The target is a bacterial alpha-D-phosphohexomutase C-terminal domain-containing protein.

Target sequence: MLNYSLFPSSGEINSKLDHPKAAIDRVFLAYEAAAENIDYTDGISMEFADWRFNLRSSNTEPVVRLNVESRGDEALMQEKITAILALLRG

Starting nanobody, numbered sequentially along the chain: EVQLLESGGGEVQPGGSLRLSCAASGFTFSDYIMHWYRQAPGKQREWVSTIRRGGKTNYAESVKGRFTISRDNAKNTLYLQMSSLRAEDTAVYYCARSEGVFNSDYVWGQGTLVTVKP

This is the structural model for those sequences.
Amino acid sequence: MLNYSLFPSSGEINSKLDHPKAAIDRVFLAYEAAAENIDYTDGISMEFADWRFNLRSSNTEPVVRLNVESRGDEALMQEKITAILALLRG
Amino acid sequence: EVQLLESGGGEVQPGGSLRLSCAASGFTFSDYIMHWYRQAPGKQREWVSTIRRGGKTNYAESVKGRFTISRDNAKNTLYLQMSSLRAEDTAVYYCARSEGVFNSDYVWGQGTLVTVKP
């Protein structure tokens, strides 16, 4: 079974940001109310009906790492990548 | 002043149960996301469970099915019902209120020790 065709995935997208923690907080506030599930084990992960993301940061580097996946919907995944990257850059 | 005070920790046998409480004051309790975290000796603090403003709950995989988070907004109290306790659950348990994602933005209690003896 090809996971790509069923669950398109961005892989790890890295962004260098001046204020990584504040950037992640902006994304959290934008999506928290709509999330079906939230997991704080490794940064922040949120799940929705047809897509999910994870955001992480390093305490030692000004880098935020984003992963986005969708349920068989490449366009949805790309839409959410674009929206989340815009929030991160603020 | 925002304050969180945990209680209910103690010693228990494997397979046993404990109920932790966290008394909150100094803020409108029902407006906030509340969490339990824990820290075992020599390890980093780890997330255990969250209850959101509307009561929706979230759990770390290691405790799912064994722990139940709840809140009583009338009493400004957060709870953690722990069941089927294991040696690896031994830790100091911390109540937390968050405004953001990161620990530096949290308000923390002082913790309550749970020891699961073999």
């Amino acid at each position: 079974m090809l996971n790509y065709s069923l669950f398109p995935s961005s892989g790890e997208i890295n962004s260098k940001l001046d204020h990584p923690k504040a950037a992640i907080d902006r994304v959290f506030l934008a999506y928290e109310a709509a999330a079906e599930n939230i997991d704080y084990t490794d940064g922040i992960s949120m799940e929705f009906a047809d897509w999910r993301f994870n955001l992480r940061s390093s305490n030692t580097e000004p880098v935020v790492r984003l992963n986005v996946e969708s349920r068989g919907d490449e366009a949805l995944m790309q839409e959410k990548i674009t929206a989340i990257l815009a929030l991160l850059r603020g | 002043e925002v304050q969180l005070l945990e209680s209910g920790g103690g010693e228990v046998q494997p397979g046993g149960s404990l109920r932790l409480s966290c008394a909150a004051s100094g803020f409108t309790f029902s407006d906030y996301i509340m969490h339990w975290y824990r820290q075992a000796p020599g390890k980093q603090r780890e997330w255990v469970s969250t209850i959101r403003r509307g009561g929706k709950t979230n759990y770390a995989e290691s405790v799912k099915g064994r722990f139940t988070i709840s809140r009583d907004n009338a009493k400004n109290t957060l709870y953690l019902q722990m069941s089927s306790l294991r040696a690896e659950d031994t830790a100091v348990y911390y109540c937390a209120r968050s405004e953001g994602v990161f620990n530096s933005d949290y308000v923390w209690g002082q913790g309550t020790l749970v020891t699961v003896k073999p």

All structures and binding effects described here are computed predictions rather than measurements.

## Trial 1: K56H

K56H, in the binder's CDR2, ranks far lower than the starting design. The lysine lies against target E36 and hydrogen-bonds to the backbone of A35 and E36. Histidine may be too short to do the same, though the variant cannot be placed reliably on the target.

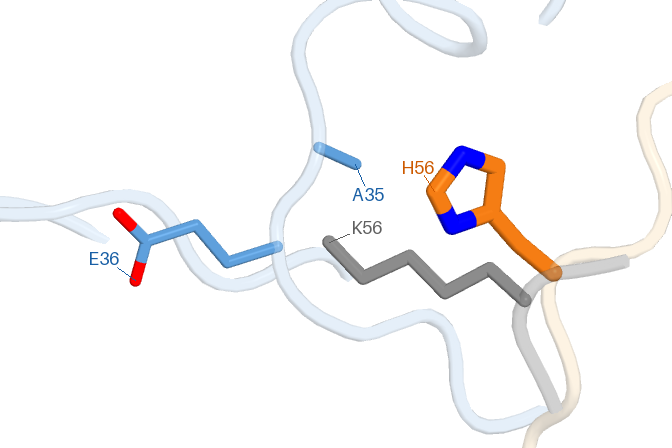
K56H beside target A35 and E36, with the old side chain gray, the new one orange and target residues blue. Each close-up shows one of several predicted models, with close polar atoms joined by dashes; the text goes by what most predictions agree on, which may be fewer bonds.

## Trial 2: H35Y

The CDR1 replacement H35Y is expected to hurt badly. The histidine rests against Y40, in a target loop. With tyrosine the binding geometry becomes uncertain, perhaps because the larger ring has no room there.

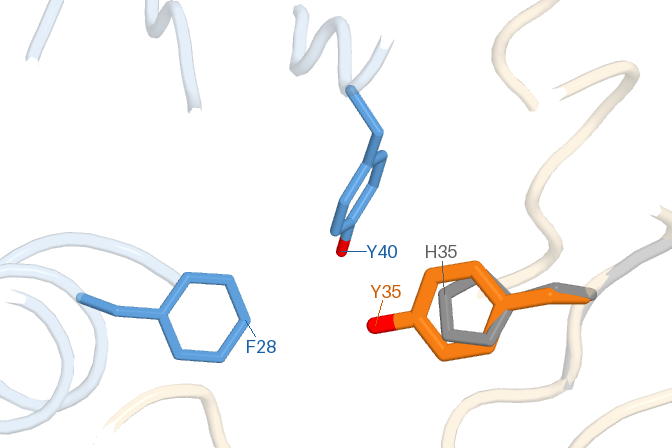
H35Y laid onto the earlier design's pose, with target F28 and Y40.

## Trial 3: V101E

With V101E in CDR3, the modelled interaction gets weaker. Valine sits against target I24, F28 and I44, while its backbone hydrogen-bonds to D25. The variant has no dependable placement, but a carboxylate would plausibly be costly on a hydrophobic patch beside an acid.

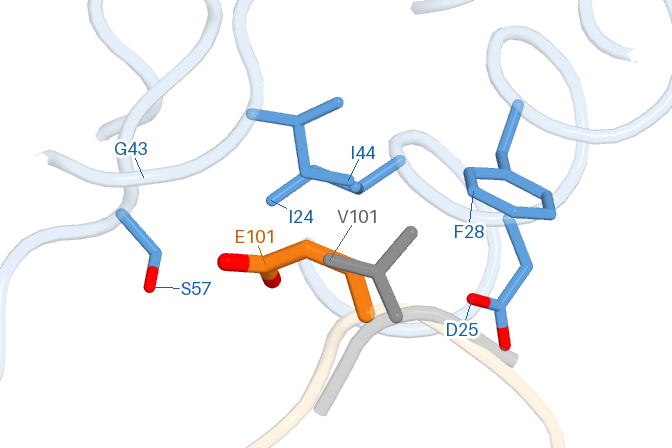
V101E among target I24, D25, F28 and I44.

## Trial 4: R52F

R52F, in CDR2, ranks far lower. The arginine hydrogen-bonds to the target backbone at E32, A35 and E36, where a helix gives way to a strand, and leans on I38. A phenyl ring cannot donate those bonds, which may be why no convincing arrangement emerges.

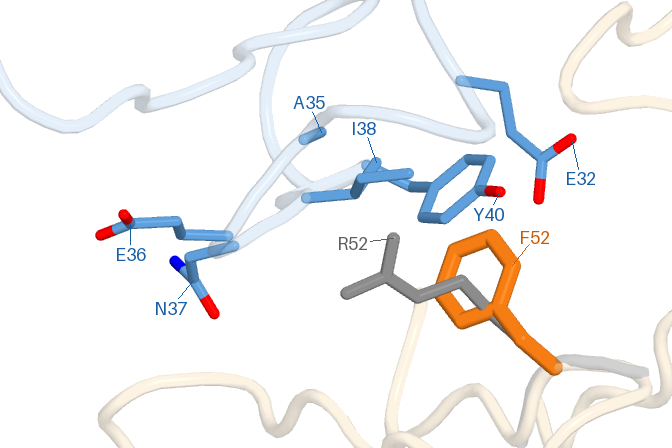
R52F laid onto the earlier design's pose, with target E32, A35, E36 and I38.

## Trial 5: Y106K

Y106K, in CDR3, leaves the ranking essentially unchanged. The tyrosine only grazes target Y40, and lysine finds no lasting partner, so little seems to be traded here. The starting design remains the running best.

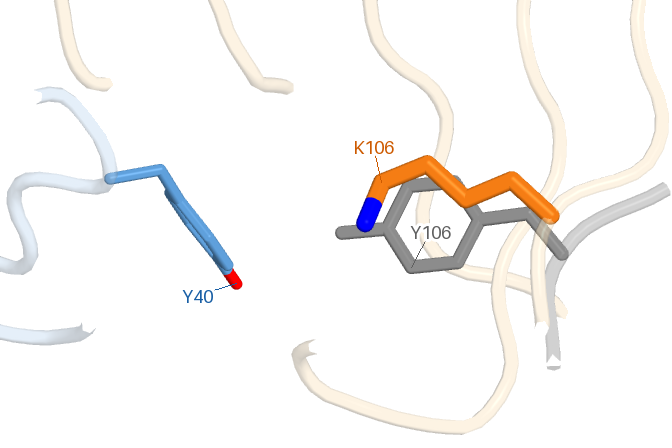
Y106K near target Y40.

## Trial 6: F102L

F102L, in CDR3, ranks higher and becomes the running best. Phenylalanine contacts target K21, I24 and S57, whereas leucine settles against K21 and D25 on the helix. Binder V101 gains side-on contact with D25, while binder K56 loses its hold on target E36. The smaller, branched side chain may let CDR3 sit more comfortably on the helix.

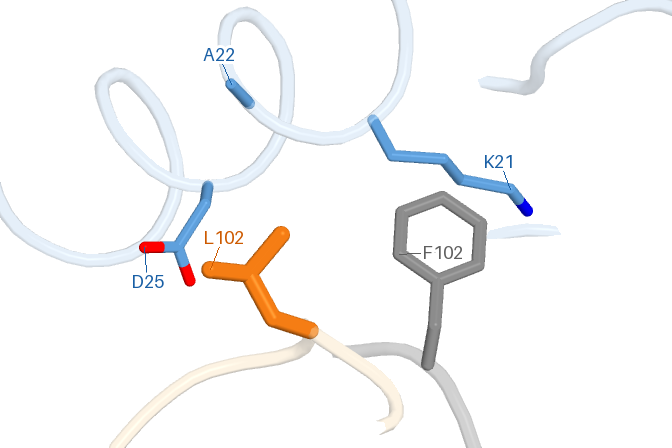
F102L with target K21, A22 and D25, the old binder laid onto the new pose.

## Trial 7: G100Y

The modelled interaction gets much weaker with G100Y, in CDR3. The glycine just brushes target D25, F28 and L29, and the tyrosine variant cannot be positioned with confidence. A ring may crowd the helix, or the loop may need glycine's backbone freedom.

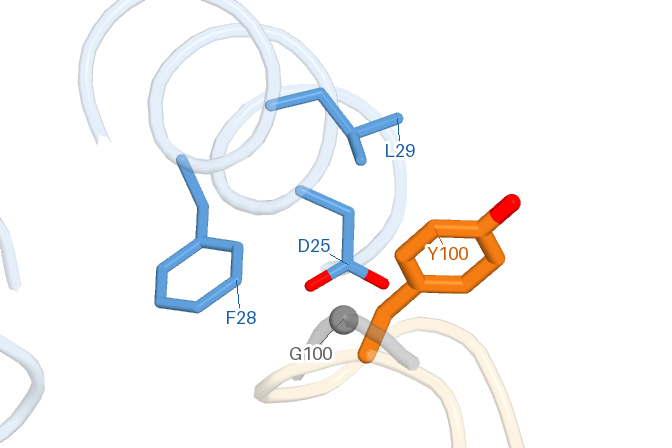
G100Y beside target D25, F28 and L29.

## Trial 8: S104G

S104G, also in CDR3, is expected to hurt. Neither residue contacts the target consistently. Elsewhere, binder W47 and V101 pick up target T41 and I44 respectively, and binder D105 is no longer near the like-charged D25, but R52 loses its bond to the target's A35 backbone. These mixed shifts give no clear explanation, though glycine may loosen the loop.

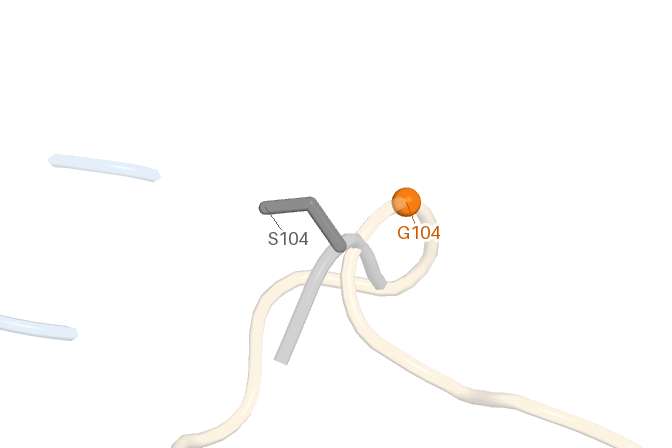
S104G, with no target residue close enough to draw.

## Trial 9: H35L

H35L, in CDR1, ranks lower. Leucine still meets target Y40, but binder L102 loses contact with target D25. Since tyrosine also fares poorly, histidine's compact, polar ring may suit this space better than either a larger ring or an aliphatic group.

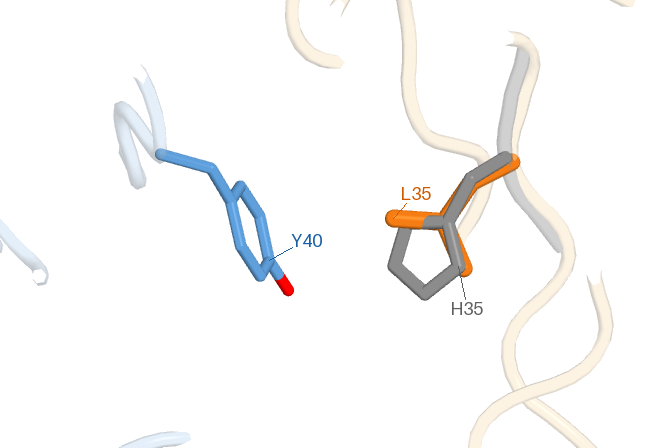
H35L next to target Y40.

## Trial 10: V101H

The CDR3 replacement V101H makes the modelled interaction much weaker. Histidine keeps target I24, F28 and the backbone bond to D25, while trading its packing against D25 for I44. So modest a change hardly explains the loss. As with glutamate, I suspect a cost for putting polar atoms on a hydrophobic surface.

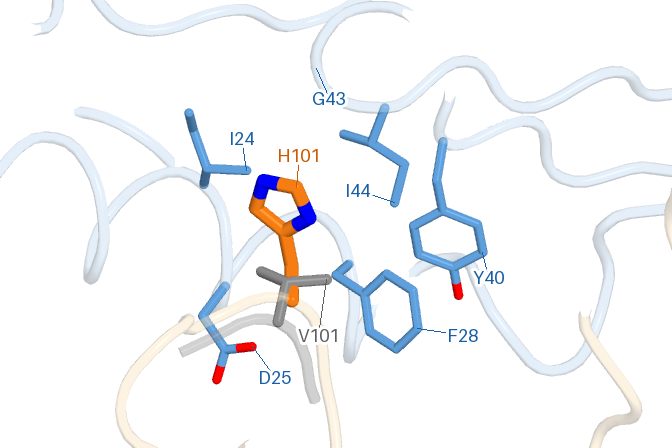
V101H among target I24, D25, F28 and I44.

## Trial 11: R52L

R52L, in CDR2, is expected to hurt severely. Leucine could in principle cover target I38, but its side chain offers nothing to the backbone of E32, A35 and E36. As with phenylalanine, the binder's placement becomes unreliable.

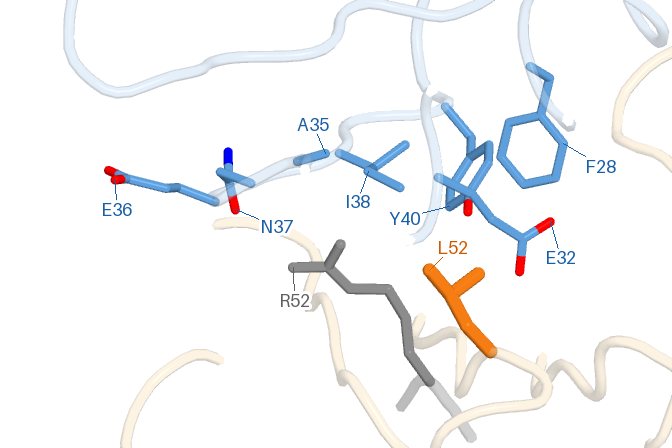
R52L with target E32, A35, E36 and I38.

## Trial 12: R52S

R52S ranks far below the running best. Serine can hydrogen-bond, but probably cannot span the stretch of target backbone that arginine holds, and the complex is left poorly defined. Taken together, the replacements here suggest a need for both reach and hydrogen-bond donors.

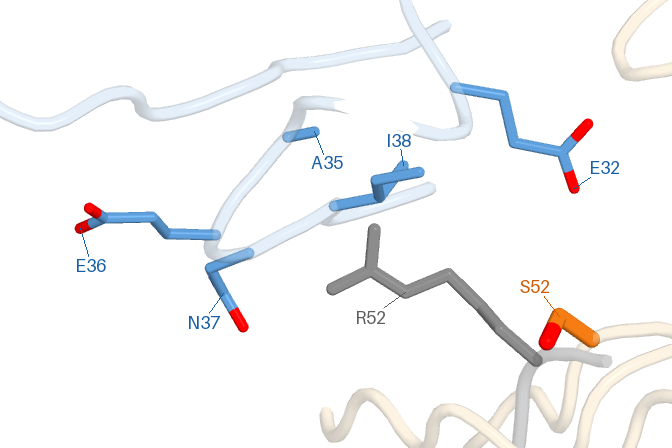
R52S with target E32, A35, E36, N37 and I38.

## Trial 13: Y106K

Y106K, now made on the design carrying L102, ranks far lower. The glancing contact with target Y40 again disappears. Binder D105 exchanges its proximity to target D25 for a salt bridge with K21, and binder W47 gains target T41. However, R52 loses its bond to target A35, and V101 its packing against target D25. A previously neutral replacement is costly in this background, possibly because the interface shifts.

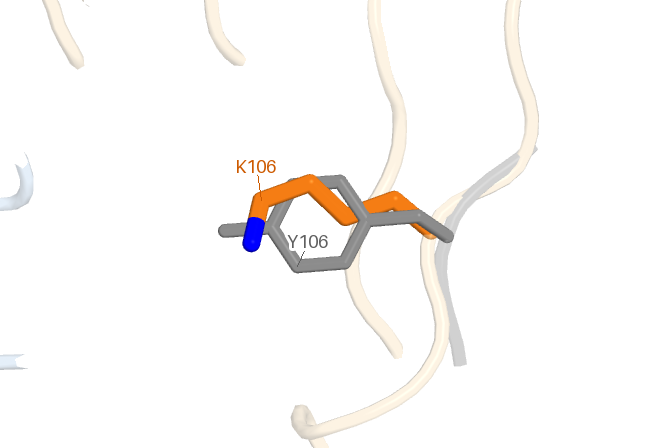
Y106K, the old binder laid onto the new pose, with no target residue close enough to draw.

## Trial 14: E99V

With E99V in CDR3, the modelled interaction gets stronger, and the replacement joins F102L in the running best. Both residues merely skim target F28 and L29, so the contacts do not account for the gain. Removing a negative charge near hydrophobic residues, on a rather acidic face, is one plausible reason.

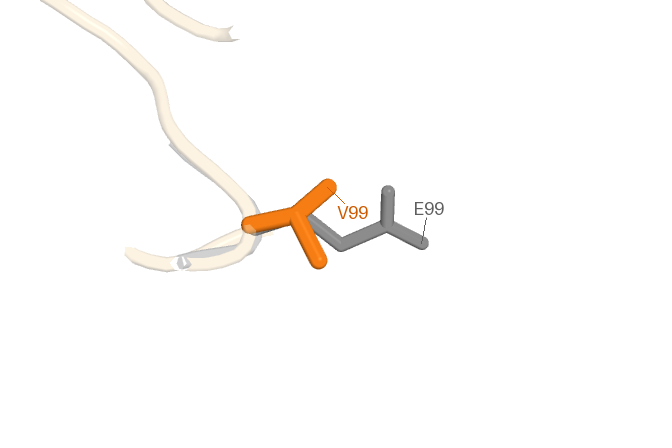
E99V, with no target residue near enough to be shown.

## Trial 15: L102R

L102R, in CDR3, ranks about level with the running best, so leucine stays. Where leucine contacts target K21 and D25, arginine lies along A22 and D25 and forms a salt bridge with the latter. Binder K56 also gains a bond to the target's A35 backbone. The cost of stripping water from the charges may cancel the benefit.

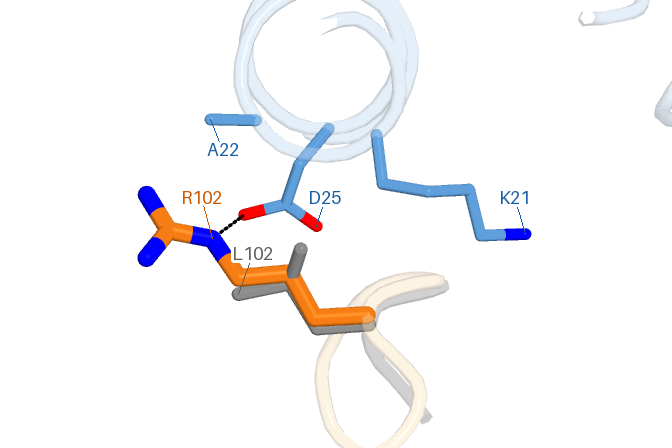
L102R beside target K21, A22 and D25.

## Trial 16: V101H

V101H, this time alongside V99, is again expected to hurt badly. Histidine contacts target I24, F28 and I44, but loses both valine's packing against D25 and its backbone bond there. The result in both backgrounds supports a preference for a small nonpolar side chain.

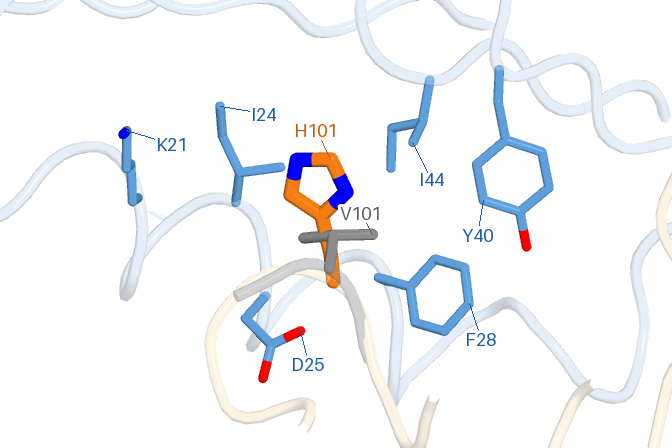
V101H with target K21, I24, D25, F28 and I44.

## Trial 17: L102A

The modelled interaction gets much weaker with L102A. Alanine retains target K21 but no longer nestles against D25. New hydrogen bonds, from its backbone to D25 and from binder K56 to target A35, do not compensate. This CDR3 position seems to need some aliphatic length, which leucine and arginine supply, while phenylalanine's ring may fit less well.

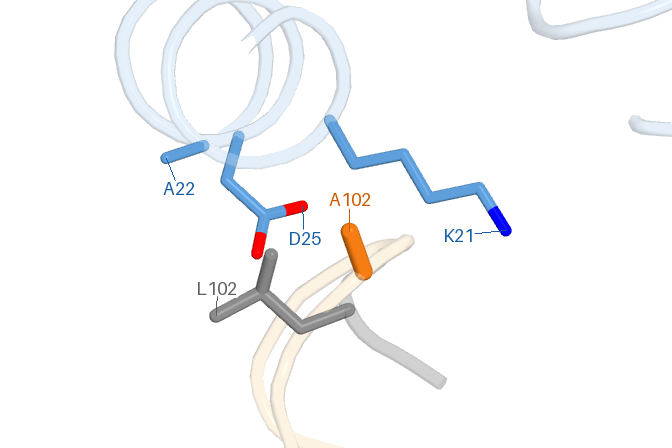
L102A beside target K21, A22 and D25.

## Trial 18: R53Y

R53Y, in CDR2, ranks far lower. Tyrosine still touches target E32 but gives up arginine's salt bridge. Binder R52 takes up a bridge to E32 and K56 bonds to the target's A33 backbone, while L102 loses target D25. The original charge pair appears hard to replace, even with a neighbour stepping in.

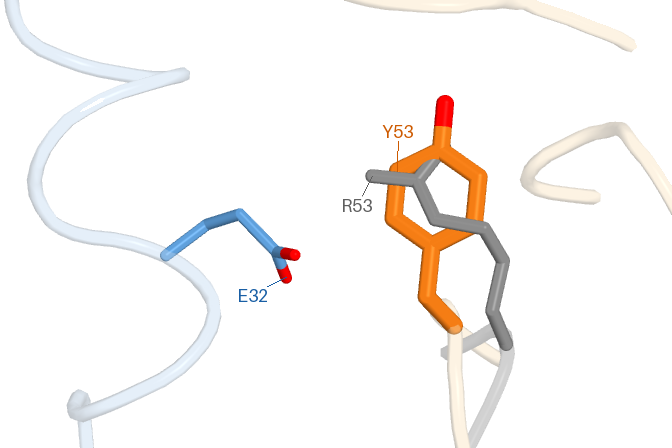
R53Y next to target E32.

## The resulting design

The best design overall carries F102L and E99V. It ranks far higher than the start, although its predicted interface is only moderately confident.

Final sequence: EVQLLESGGGEVQPGGSLRLSCAASGFTFSDYIMHWYRQAPGKQREWVSTIRRGGKTNYAESVKGRFTISRDNAKNTLYLQMSSLRAEDTAVYYCARSVGVLNSDYVWGQGTLVTVKP

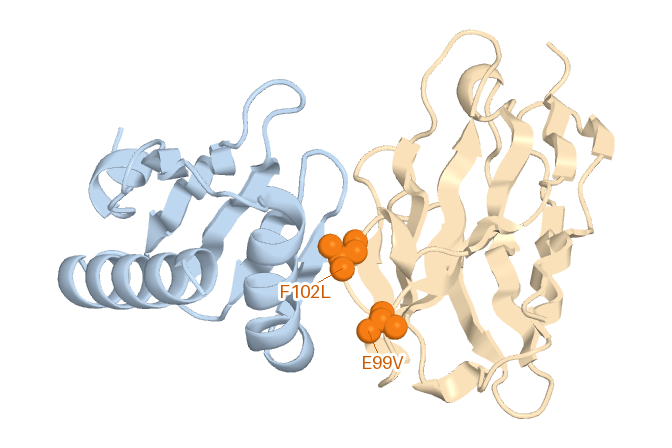
The final complex, with the target pale blue, the binder pale orange and the side chains changed by E99V and F102L as orange spheres.

## What this target wants

Along the target's E32 to I38 stretch, the predictions favor long, basic side chains from CDR2: R52 to hydrogen-bond with the backbone and R53 to pair with E32. Binder position 56 prefers lysine to histidine in the starting design, though it makes no steady contact in the final one. Against target Y40, they favor histidine at binder position 35. Binder I33, W47, T50 and N58 also line the interface, but their preferences are untested.

On the target helix around I24, D25 and F28, the predictions favor a compact, largely nonpolar CDR3 segment: V99, G100, V101 and L102, with arginine tolerated at 102. They disfavor a bulky ring at 100, glutamate or histidine at 101, and trimming 102 to alanine. They also favor keeping binder S104 and Y106, despite how little these touch the target. A new salt bridge or hydrogen bond is not enough by itself to improve predicted binding.